# Tuning a minibinder against a MarR family regulator

The target is a DNA-binding MarR family transcriptional regulator from Actinomycetes.

Target sequence: MRELSVQLSLLNHQISAHFELRDTDFDCLDVIKRHGPLSPSALAKRTGLHAATLTGILDRLERGEWIARERDPHDRRAVIIRARRERNPELFRMFAGMNTALDGLLSDYTPDELELLADFLRRTAEAGRTATDDLVNR

Starting binder: MTRKEILVILFREFIEILKVALRAVKDSDDPDKEEKARLYKYLIRMLRMIIESFIYVIKEDEAAAAGGGNS

Structure prediction before any mutation:
């Protein structure tokens, strides 16, 4: 677990350096990918970021081709922000070594064994949610 | 389901565990909680990218199998 965390951190540094994006840029991109298309005001509300900060983030994301800003068809002065997929193959190639290793790992297990592991992780997450809810509601 | 599809499910469940840990840290009195919360958010982000990458590979494999044409 600790070694996996270190390897993922190293990969994130390589991705960030390669694409010249900051942590807050990735956080905003994640919101746009999960909740978009959306307006800048909706994005500000979801992220809690000030408009000036968002402007710089959106400029970097659009310059990098991760998002598009488009006119709202119902209000030509308004902007709608959506995620783009054009750079996804480039990003996914950085994971090619990880995907190969995962394919090798998968060959060591039967589908039934993998389903058992998935069930265990699901039950662990549920137990954790229940325990956390009990603490918060006390 | 295929092994690859089950792996996607495994990683999604791992993300759910990390989300529980993130909530617990944010609700704690730990003086380092902001730094720890950032680490959990970071891991969740990276795992989501890995899942997207792996789903992309699955879809390409399926397209190749379906379009196993000759020319």
């Amino acid at each position: 677990m600790r070694e996996l965390s270190v390897q993922l951190s190293l990969l994130n540094h390589q991705i960030s350096a390669h694409f010249e994006l900051r942590d807050t840029d990735f956080d905003c991109l994640d919101v746009i990918k999960r909740h978009g298309p959306l307006s800048p005001s909706a994005l500000a509300k979801r992220t809690g970021l000030h408009a000036a900060t968002l402007t710089g983030i959106l400029d970097r994301l659009e310059r990098g081709e991760w998002i598009a800003r488009e006119r709202d068809p119902h209000d030509r002065r308004a902007v709608i922000i959506r995620a783009r997929r054009e750079r996804n193959p480039e990003l996914f190639r950085m994971f090619a070594g990880m995907n190969t290793a995962l394919d090798g790992l998968l060959s060591d297990y039967t589908p039934d064994e993998l389903e058992l592991l998935a069930d265990f992780l699901r039950r662990t997450a549920e137990a954790g949610r229940t325990a956390t809810d009990d603490l918060v509601n006390r | 389901m295929t092994r690859k599809e089950i792996l996607v499910i495994l990683f999604r469940e791992f993300i759910e565990i990390l989300k529980v840990a993130l909530r617990a840290v944010k609700d704690s009195d730990d003086p380092d909680k902001e730094e720890k919360a950032r680490l959990y958010k970071y891991l969740i982000r990276m795992l989501r990218m890995i899942i997207e990458s792996f789903i992309y590979v699955i879809k390409e494999d399926e397209a190749a199998a379906a379009g196993g044409g000759n020319s």

Every structure and every change in binding described here is a computed prediction, not a measurement.

## 1. What does E13W do?

In the starting binder, our first baseline, Glu13 on helix 1 rests against target Leu121 and Arg122.

Result: The mutant ranks lower and cannot be placed reliably on the target. A bulky, neutral ring may suit the spot beside target Arg122 less than an acid does. The baseline stays, since only a higher-ranking mutant replaces it.

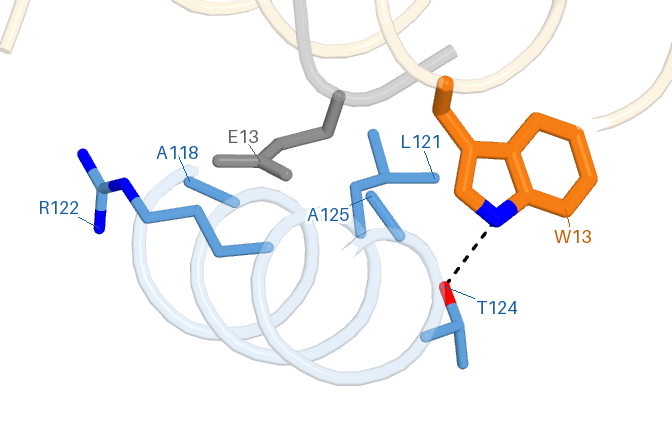
E13W near target Leu121 and Arg122, with the old side chain gray, the new one orange and target residues blue. Throughout, dashed lines are the polar contacts of just the one model drawn; the description keeps to bonds found in a majority of the models.

## 2. How does M46V fare?

Binder Met46, on helix 2, touches target Leu11, Asn12 and Phe95.

Result: Predicted binding is essentially unchanged. The shorter valine keeps only Leu11, and new contacts from binder Tyr42 and Met49 may compensate.

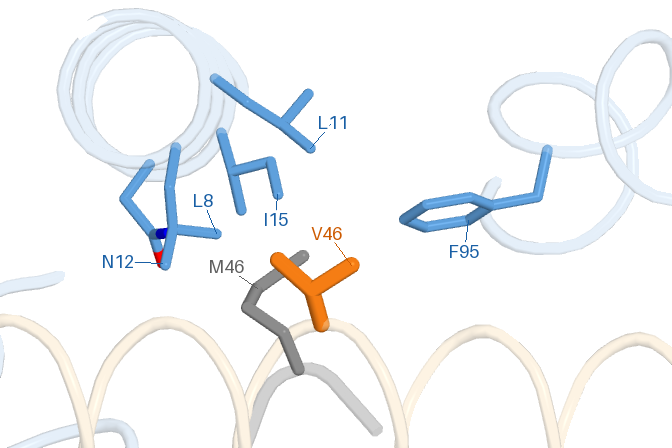
M46V beside target Leu11, Asn12 and Phe95.

## 3. What happens with E16Q+Y56H?

Binder Glu16 forms a salt bridge with target Arg129, while binder Tyr56 lies against target Phe92.

Result: The pair ranks about level with the baseline. Histidine keeps a ring against Phe92. Glutamine gives up the salt bridge, which suggests it is dispensable.

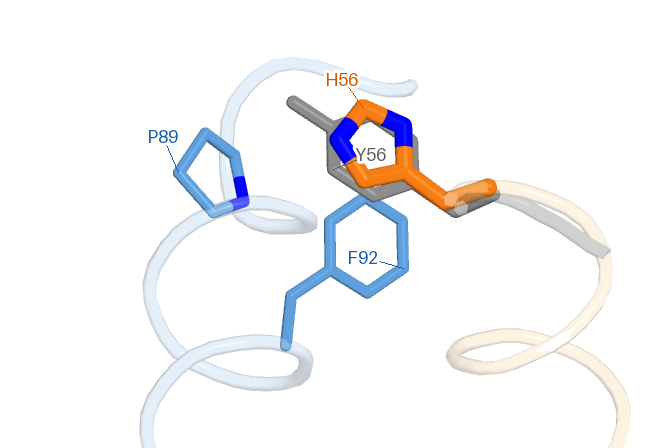
Y56H with target Pro89 and Phe92.

## 4. What about A24D+I50R?

Binder Ala24 grazes target Thr132, and binder Ile50 meets target Phe95. Both substitutions introduce charge.

Result: The modelled interaction is about as strong as before. Aspartate hydrogen-bonds to Thr132, and arginine trades Phe95 for target Asn99 and a salt bridge with target Asp103. Packing lost by binder Arg3 may offset these gains.

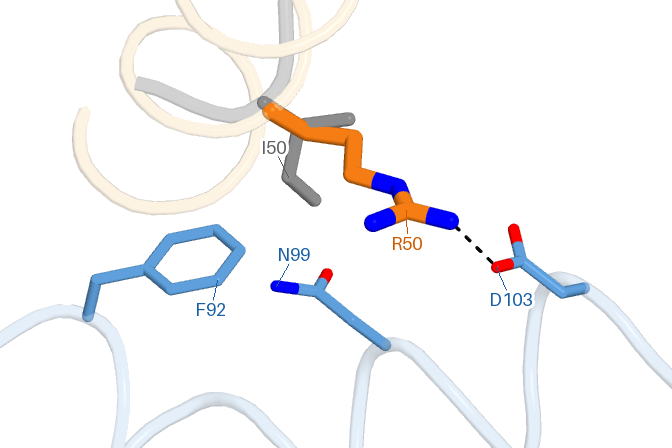
I50R near target Phe92, Asn99 and Asp103, with the old binder laid onto the new pose.

## 5. Does L43H matter?

On helix 2, binder Leu43 only brushes target Leu8.

Result: The ranking hardly moves. Histidine finds no lasting partner, and there is probably little contact here to lose.

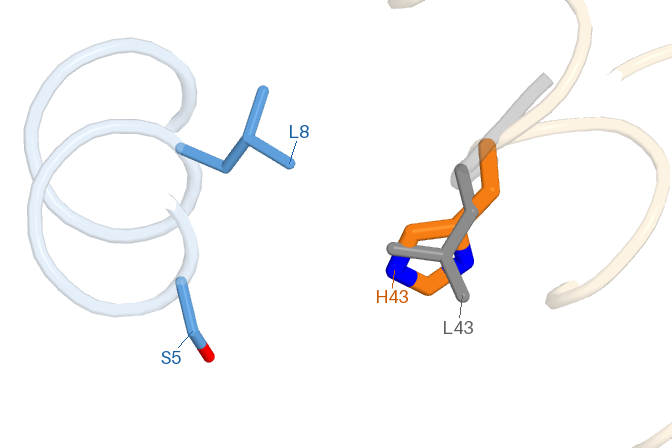
L43H near target Ser5 and Leu8.

## 6. How does I9V+I50M compare?

Binder Ile9 skims target Ala118, and binder Ile50 sits against target Phe95.

Result: Predicted binding stays about the same. Valine remains marginal, while the flexible methionine keeps Phe95 and also reaches target Met98 and Leu102. Extra contacts do not guarantee a higher rank.

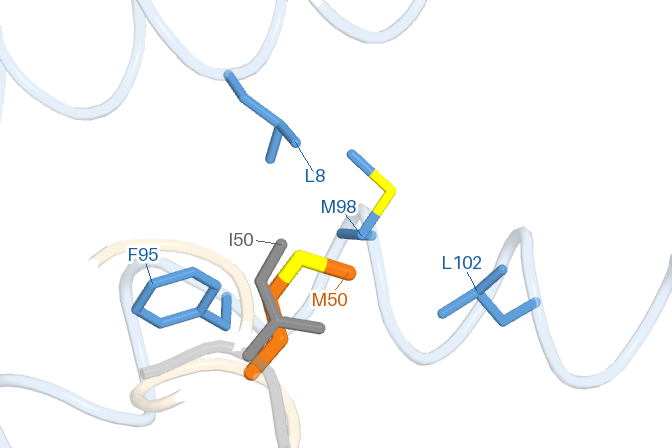
I50M among target Phe95, Met98 and Leu102.

## 7. What does R3W change?

Near the start of helix 1, binder Arg3 hydrogen-bonds to the backbone of target Leu106 and Tyr109 and lies along target Leu106, Pro111 and Leu114.

Result: This mutant is predicted to bind more weakly, and its placement is uncertain. Tryptophan probably cannot reproduce the hydrogen bonds that arginine's branched tip donates.

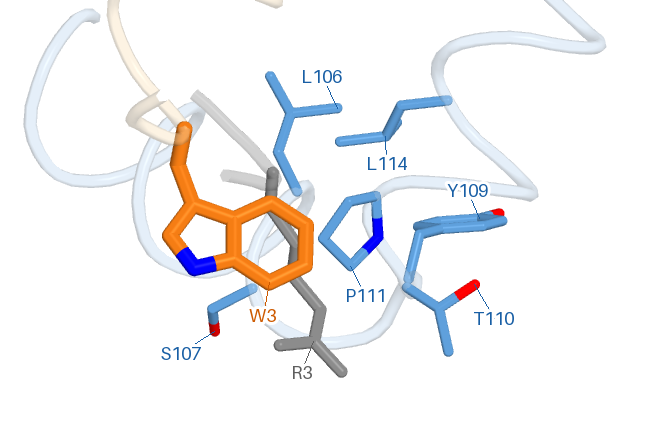
R3W beside target Leu106, Tyr109, Pro111 and Leu114.

## 8. Where does L7I+E13F land?

Binder Leu7 contacts target Leu102 and Leu106, and binder Glu13 contacts target Leu121 and Arg122.

Result: It ranks lower, with no dependable bound arrangement to inspect. The echo of E13W casts suspicion on the aromatic ring, though L7I may contribute.

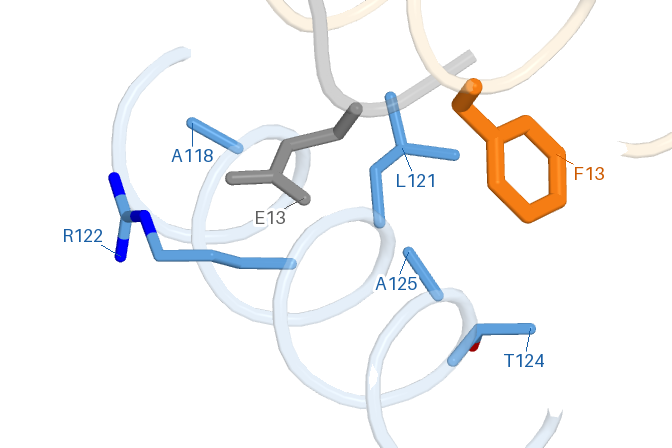
E13F near target Leu121 and Arg122.

## 9. Does D27E+R48K make a difference?

Binder Asp27 just reaches target Val136. Binder Arg48 forms a salt bridge with target Asp30 but also presses against the like-charged target Arg34.

Result: Predicted binding is effectively unchanged. Glutamate settles against Val136, and lysine keeps the Asp30 bridge while avoiding Arg34. Binder Arg45 loses its bridge to target Asp27, possibly cancelling any benefit.

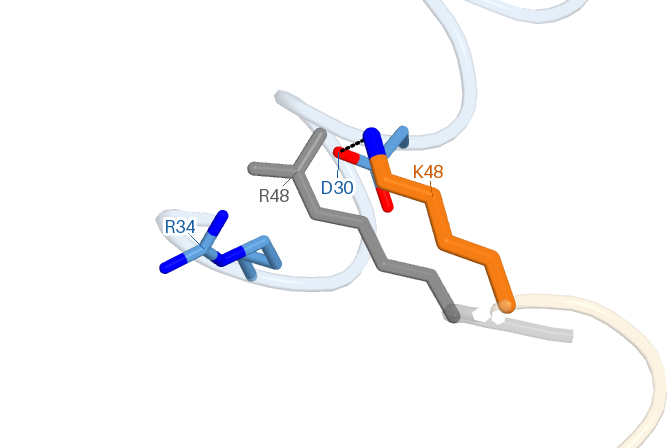
R48K with target Asp30 and Arg34.

## 10. What comes of I6W?

On helix 1, binder Ile6 rests on target Pro111, Leu114 and Glu115.

Result: The modelled interaction gets stronger, and I6W joins the baseline. Tryptophan covers target Leu114, Glu115 and Ala118, leaving Pro111. Its broad ring plausibly buries more of this helical surface.

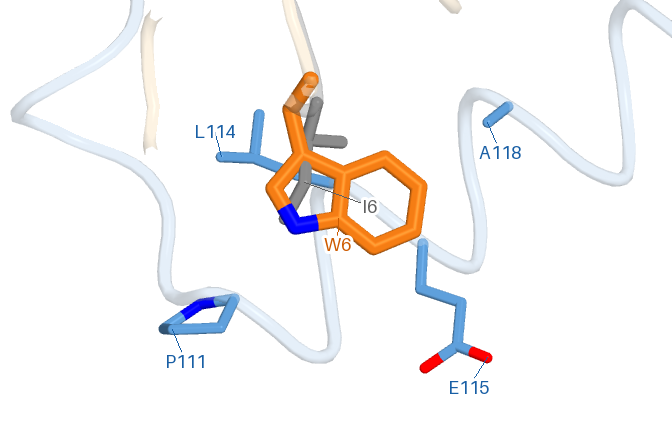
I6W against target Pro111, Leu114, Glu115 and Ala118.

## 11. How does F14V do?

In the new baseline, binder Phe14 has no persistent contact with the target.

Result: The mutant ranks about the same and is not kept. Valine touches target Leu121 while binder Trp6 loses target Ala118, perhaps an even trade.

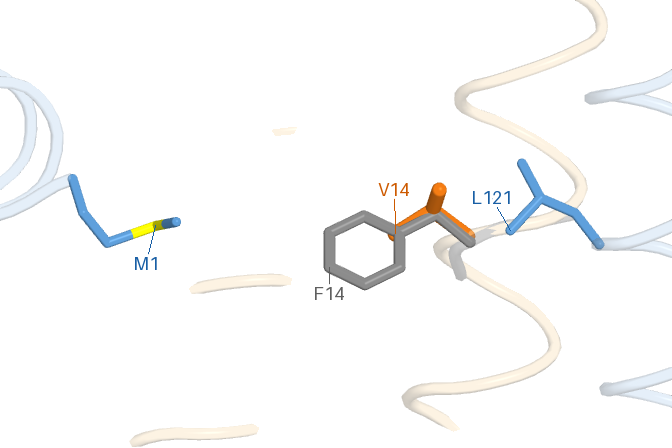
F14V with target Met1 and Leu121.

## 12. What is the effect of F54L+V57E?

Late in helix 2, binder Phe54 leans on target Asn99, while binder Val57 has no regular partner.

Result: Predicted binding is greatly improved, and both substitutions carry forward. Leucine keeps the Asn99 contact, and glutamate hydrogen-bonds to the same residue. Binder Arg3 also gains a salt bridge and a backbone hydrogen bond with target Asp103. These polar links may explain the gain, but neither substitution is tested alone.

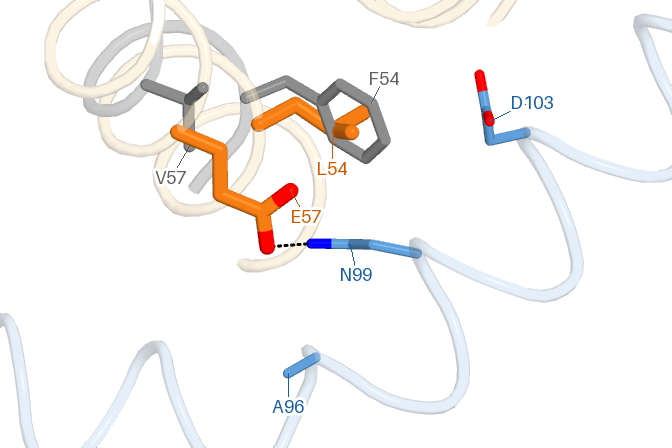
F54L+V57E near target Ala96, Asn99 and Asp103.

## 13. What does R48M+E57D do?

Binder Arg48 pairs with target Asp30 beside target Arg34, and binder Glu57 hydrogen-bonds to target Asn99.

Result: The modelled interaction gets weaker. Both new side chains make only glancing contact. Methionine cannot form a salt bridge and aspartate seems too short for Asn99, so either loss could be responsible.

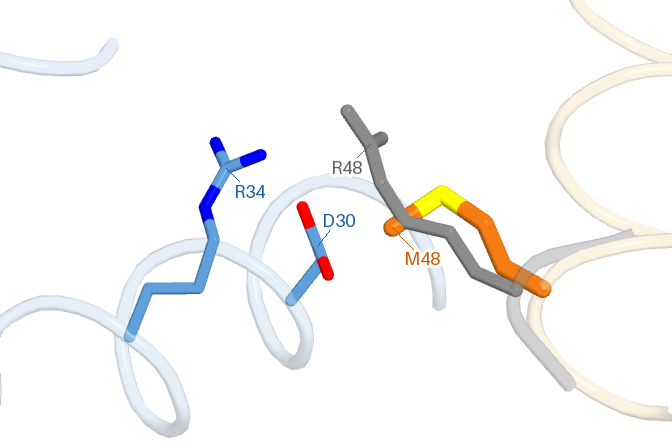
R48M beside target Asp30 and Arg34.

## 14. How does F11I+L43W rank?

Binder Phe11 touches target Leu102, while binder Leu43 is barely within reach of target Leu8.

Result: It roughly ties with the baseline. Tryptophan spreads across target Met1, Ser5 and Leu8, but isoleucine loses Leu102. The two effects may cancel.

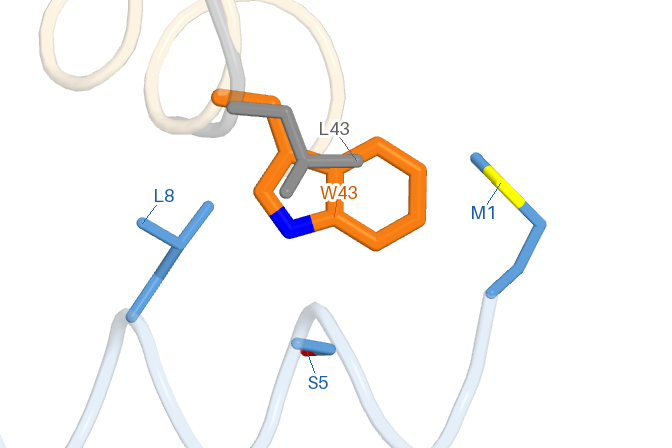
L43W with target Met1, Ser5 and Leu8.

## 15. What follows from W6L+R23H?

Binder Trp6 covers target Leu114 and Glu115. Binder Arg23 touches target Thr132 and forms a salt bridge with target Asp133.

Result: Predicted binding is reduced. Leucine contacts target Pro111 and Leu114, and histidine keeps no stable contact. Both the smaller surface at position 6 and the missing bridge are plausible causes.

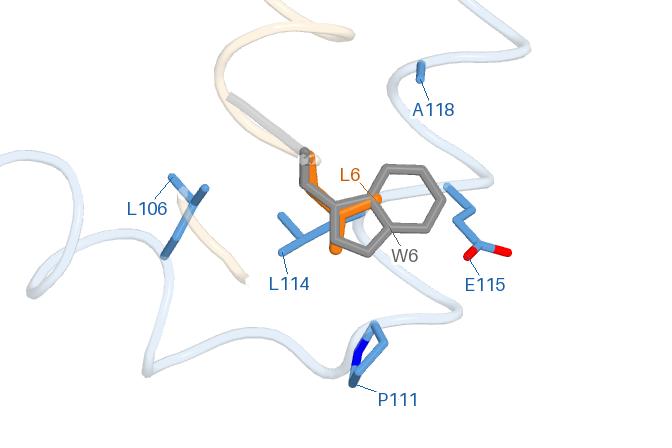
W6L near target Pro111, Leu114 and Glu115.

## 16. Does V20S+Y42T shift anything?

Binder Val20 sits over target Gly128 and Arg129, and binder Tyr42 over target Leu8 and Asn12.

Result: The modelled interaction holds about steady. Serine keeps Gly128 and hydrogen-bonds to the Arg129 backbone, while threonine largely withdraws. Binder Arg45 and Leu47 pick up Asn12 and Leu8, which may fill the gap.

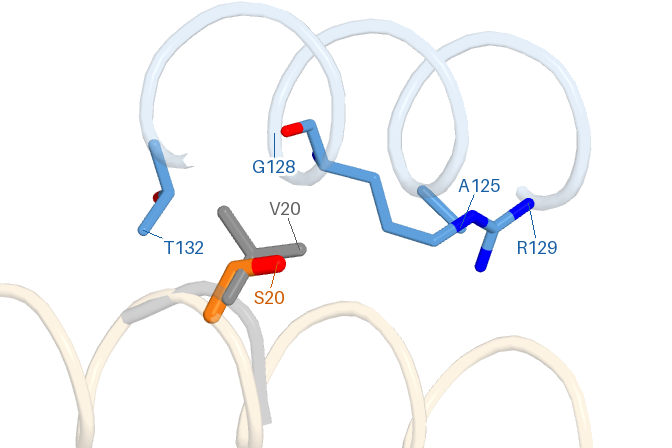
V20S beside target Gly128 and Arg129.

## 17. How does E13Q+S53Q turn out?

Binder Glu13 meets target Leu121 and Arg122. Binder Ser53 nestles against target Phe92 and Phe95 and hydrogen-bonds to target Asn99.

Result: The mutant is predicted to bind far more weakly. Binder Gln13 keeps its contacts but lacks the charge, while binder Gln53 loses Phe95 and the hydrogen bond. Glutamine may be too large for position 53, though the lost charge near Arg122 could matter too.

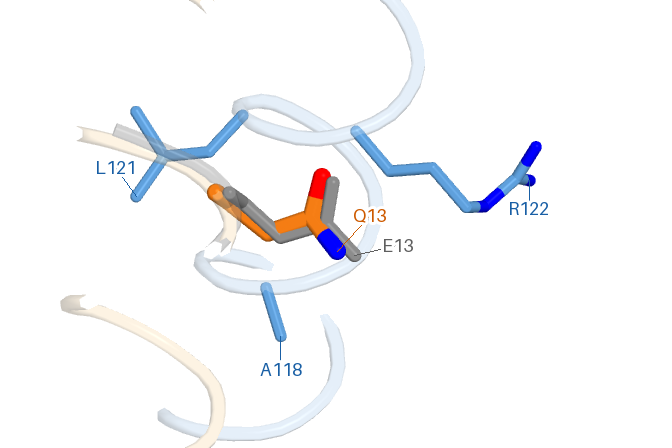
E13Q with target Ala118, Leu121 and Arg122.

## 18. What happens with F14V+D27L?

On helix 1, binder Phe14 lacks a consistent partner, and binder Asp27 grazes target Val136.

Result: The pair ranks higher and becomes the baseline. Leucine lies against Val136, a nonpolar match, while valine only brushes target Leu121. D27L is the likelier contributor, since F14V alone makes little difference on an earlier baseline. Glutamate also reaches Val136 in mutant 9 without a gain, suggesting that hydrophobicity matters more than reach.

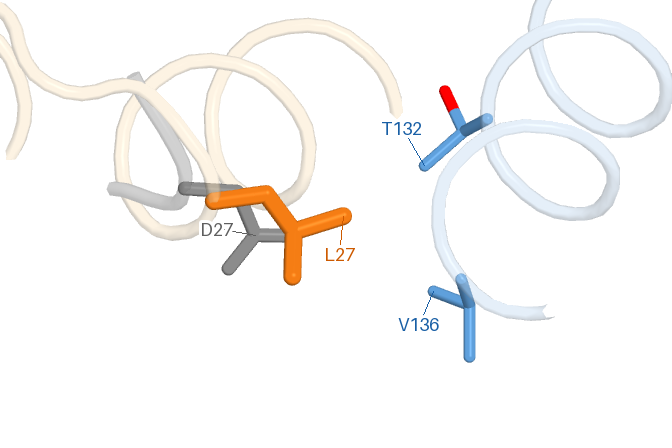
D27L near target Thr132 and Val136.

## What this target wants from a binder

The best design carries I6W+F14V+D27L+F54L+V57E and ranks far higher than the start, with a confidently predicted interface.

Final binder: MTRKEWLVILFREVIEILKVALRAVKLSDDPDKEEKARLYKYLIRMLRMIIESLIYEIKEDEAAAAGGGNS

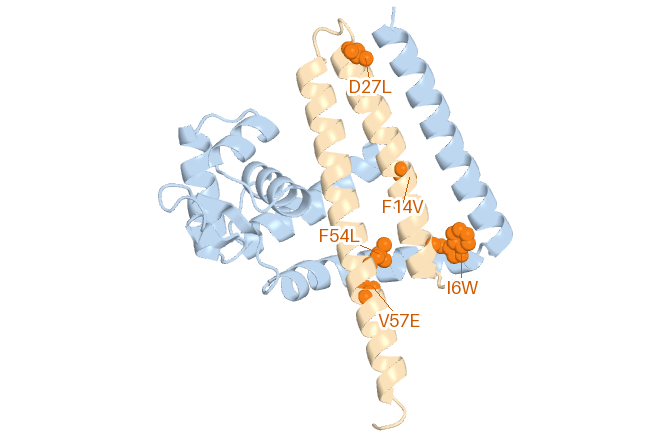
The final complex, with the target pale blue, the binder pale orange and side chains that differ from the start as orange spheres.

On binder helix 1, the predictions favor arginine at position 3 for hydrogen bonds and a salt bridge, a broad tryptophan at 6, glutamate at 13 beside target Arg122, and probably a nonpolar leucine at 27. Binder Leu7, Leu10 and Ile17 supply hydrophobic packing, and binder Arg23 pairs with target Asp133.

On helix 2, they favor a small Ser53, Leu54 and a long, acidic Glu57, all gathered around target Asn99. The binder's positive charges at 45 and 48 face target Asp23, Asp27 and Asp30, while its Met49 and Ile50 cover target Phe95. Binder positions 16, 20, 42, 43, 46, 50 and 56 tolerate the replacements tried.

The predictions argue against tryptophan at 3 or 13. With less certainty, because the substitutions come in pairs, they also disfavor removing the charge at 13, 23 or 48, shrinking 6 or 57, and enlarging 53.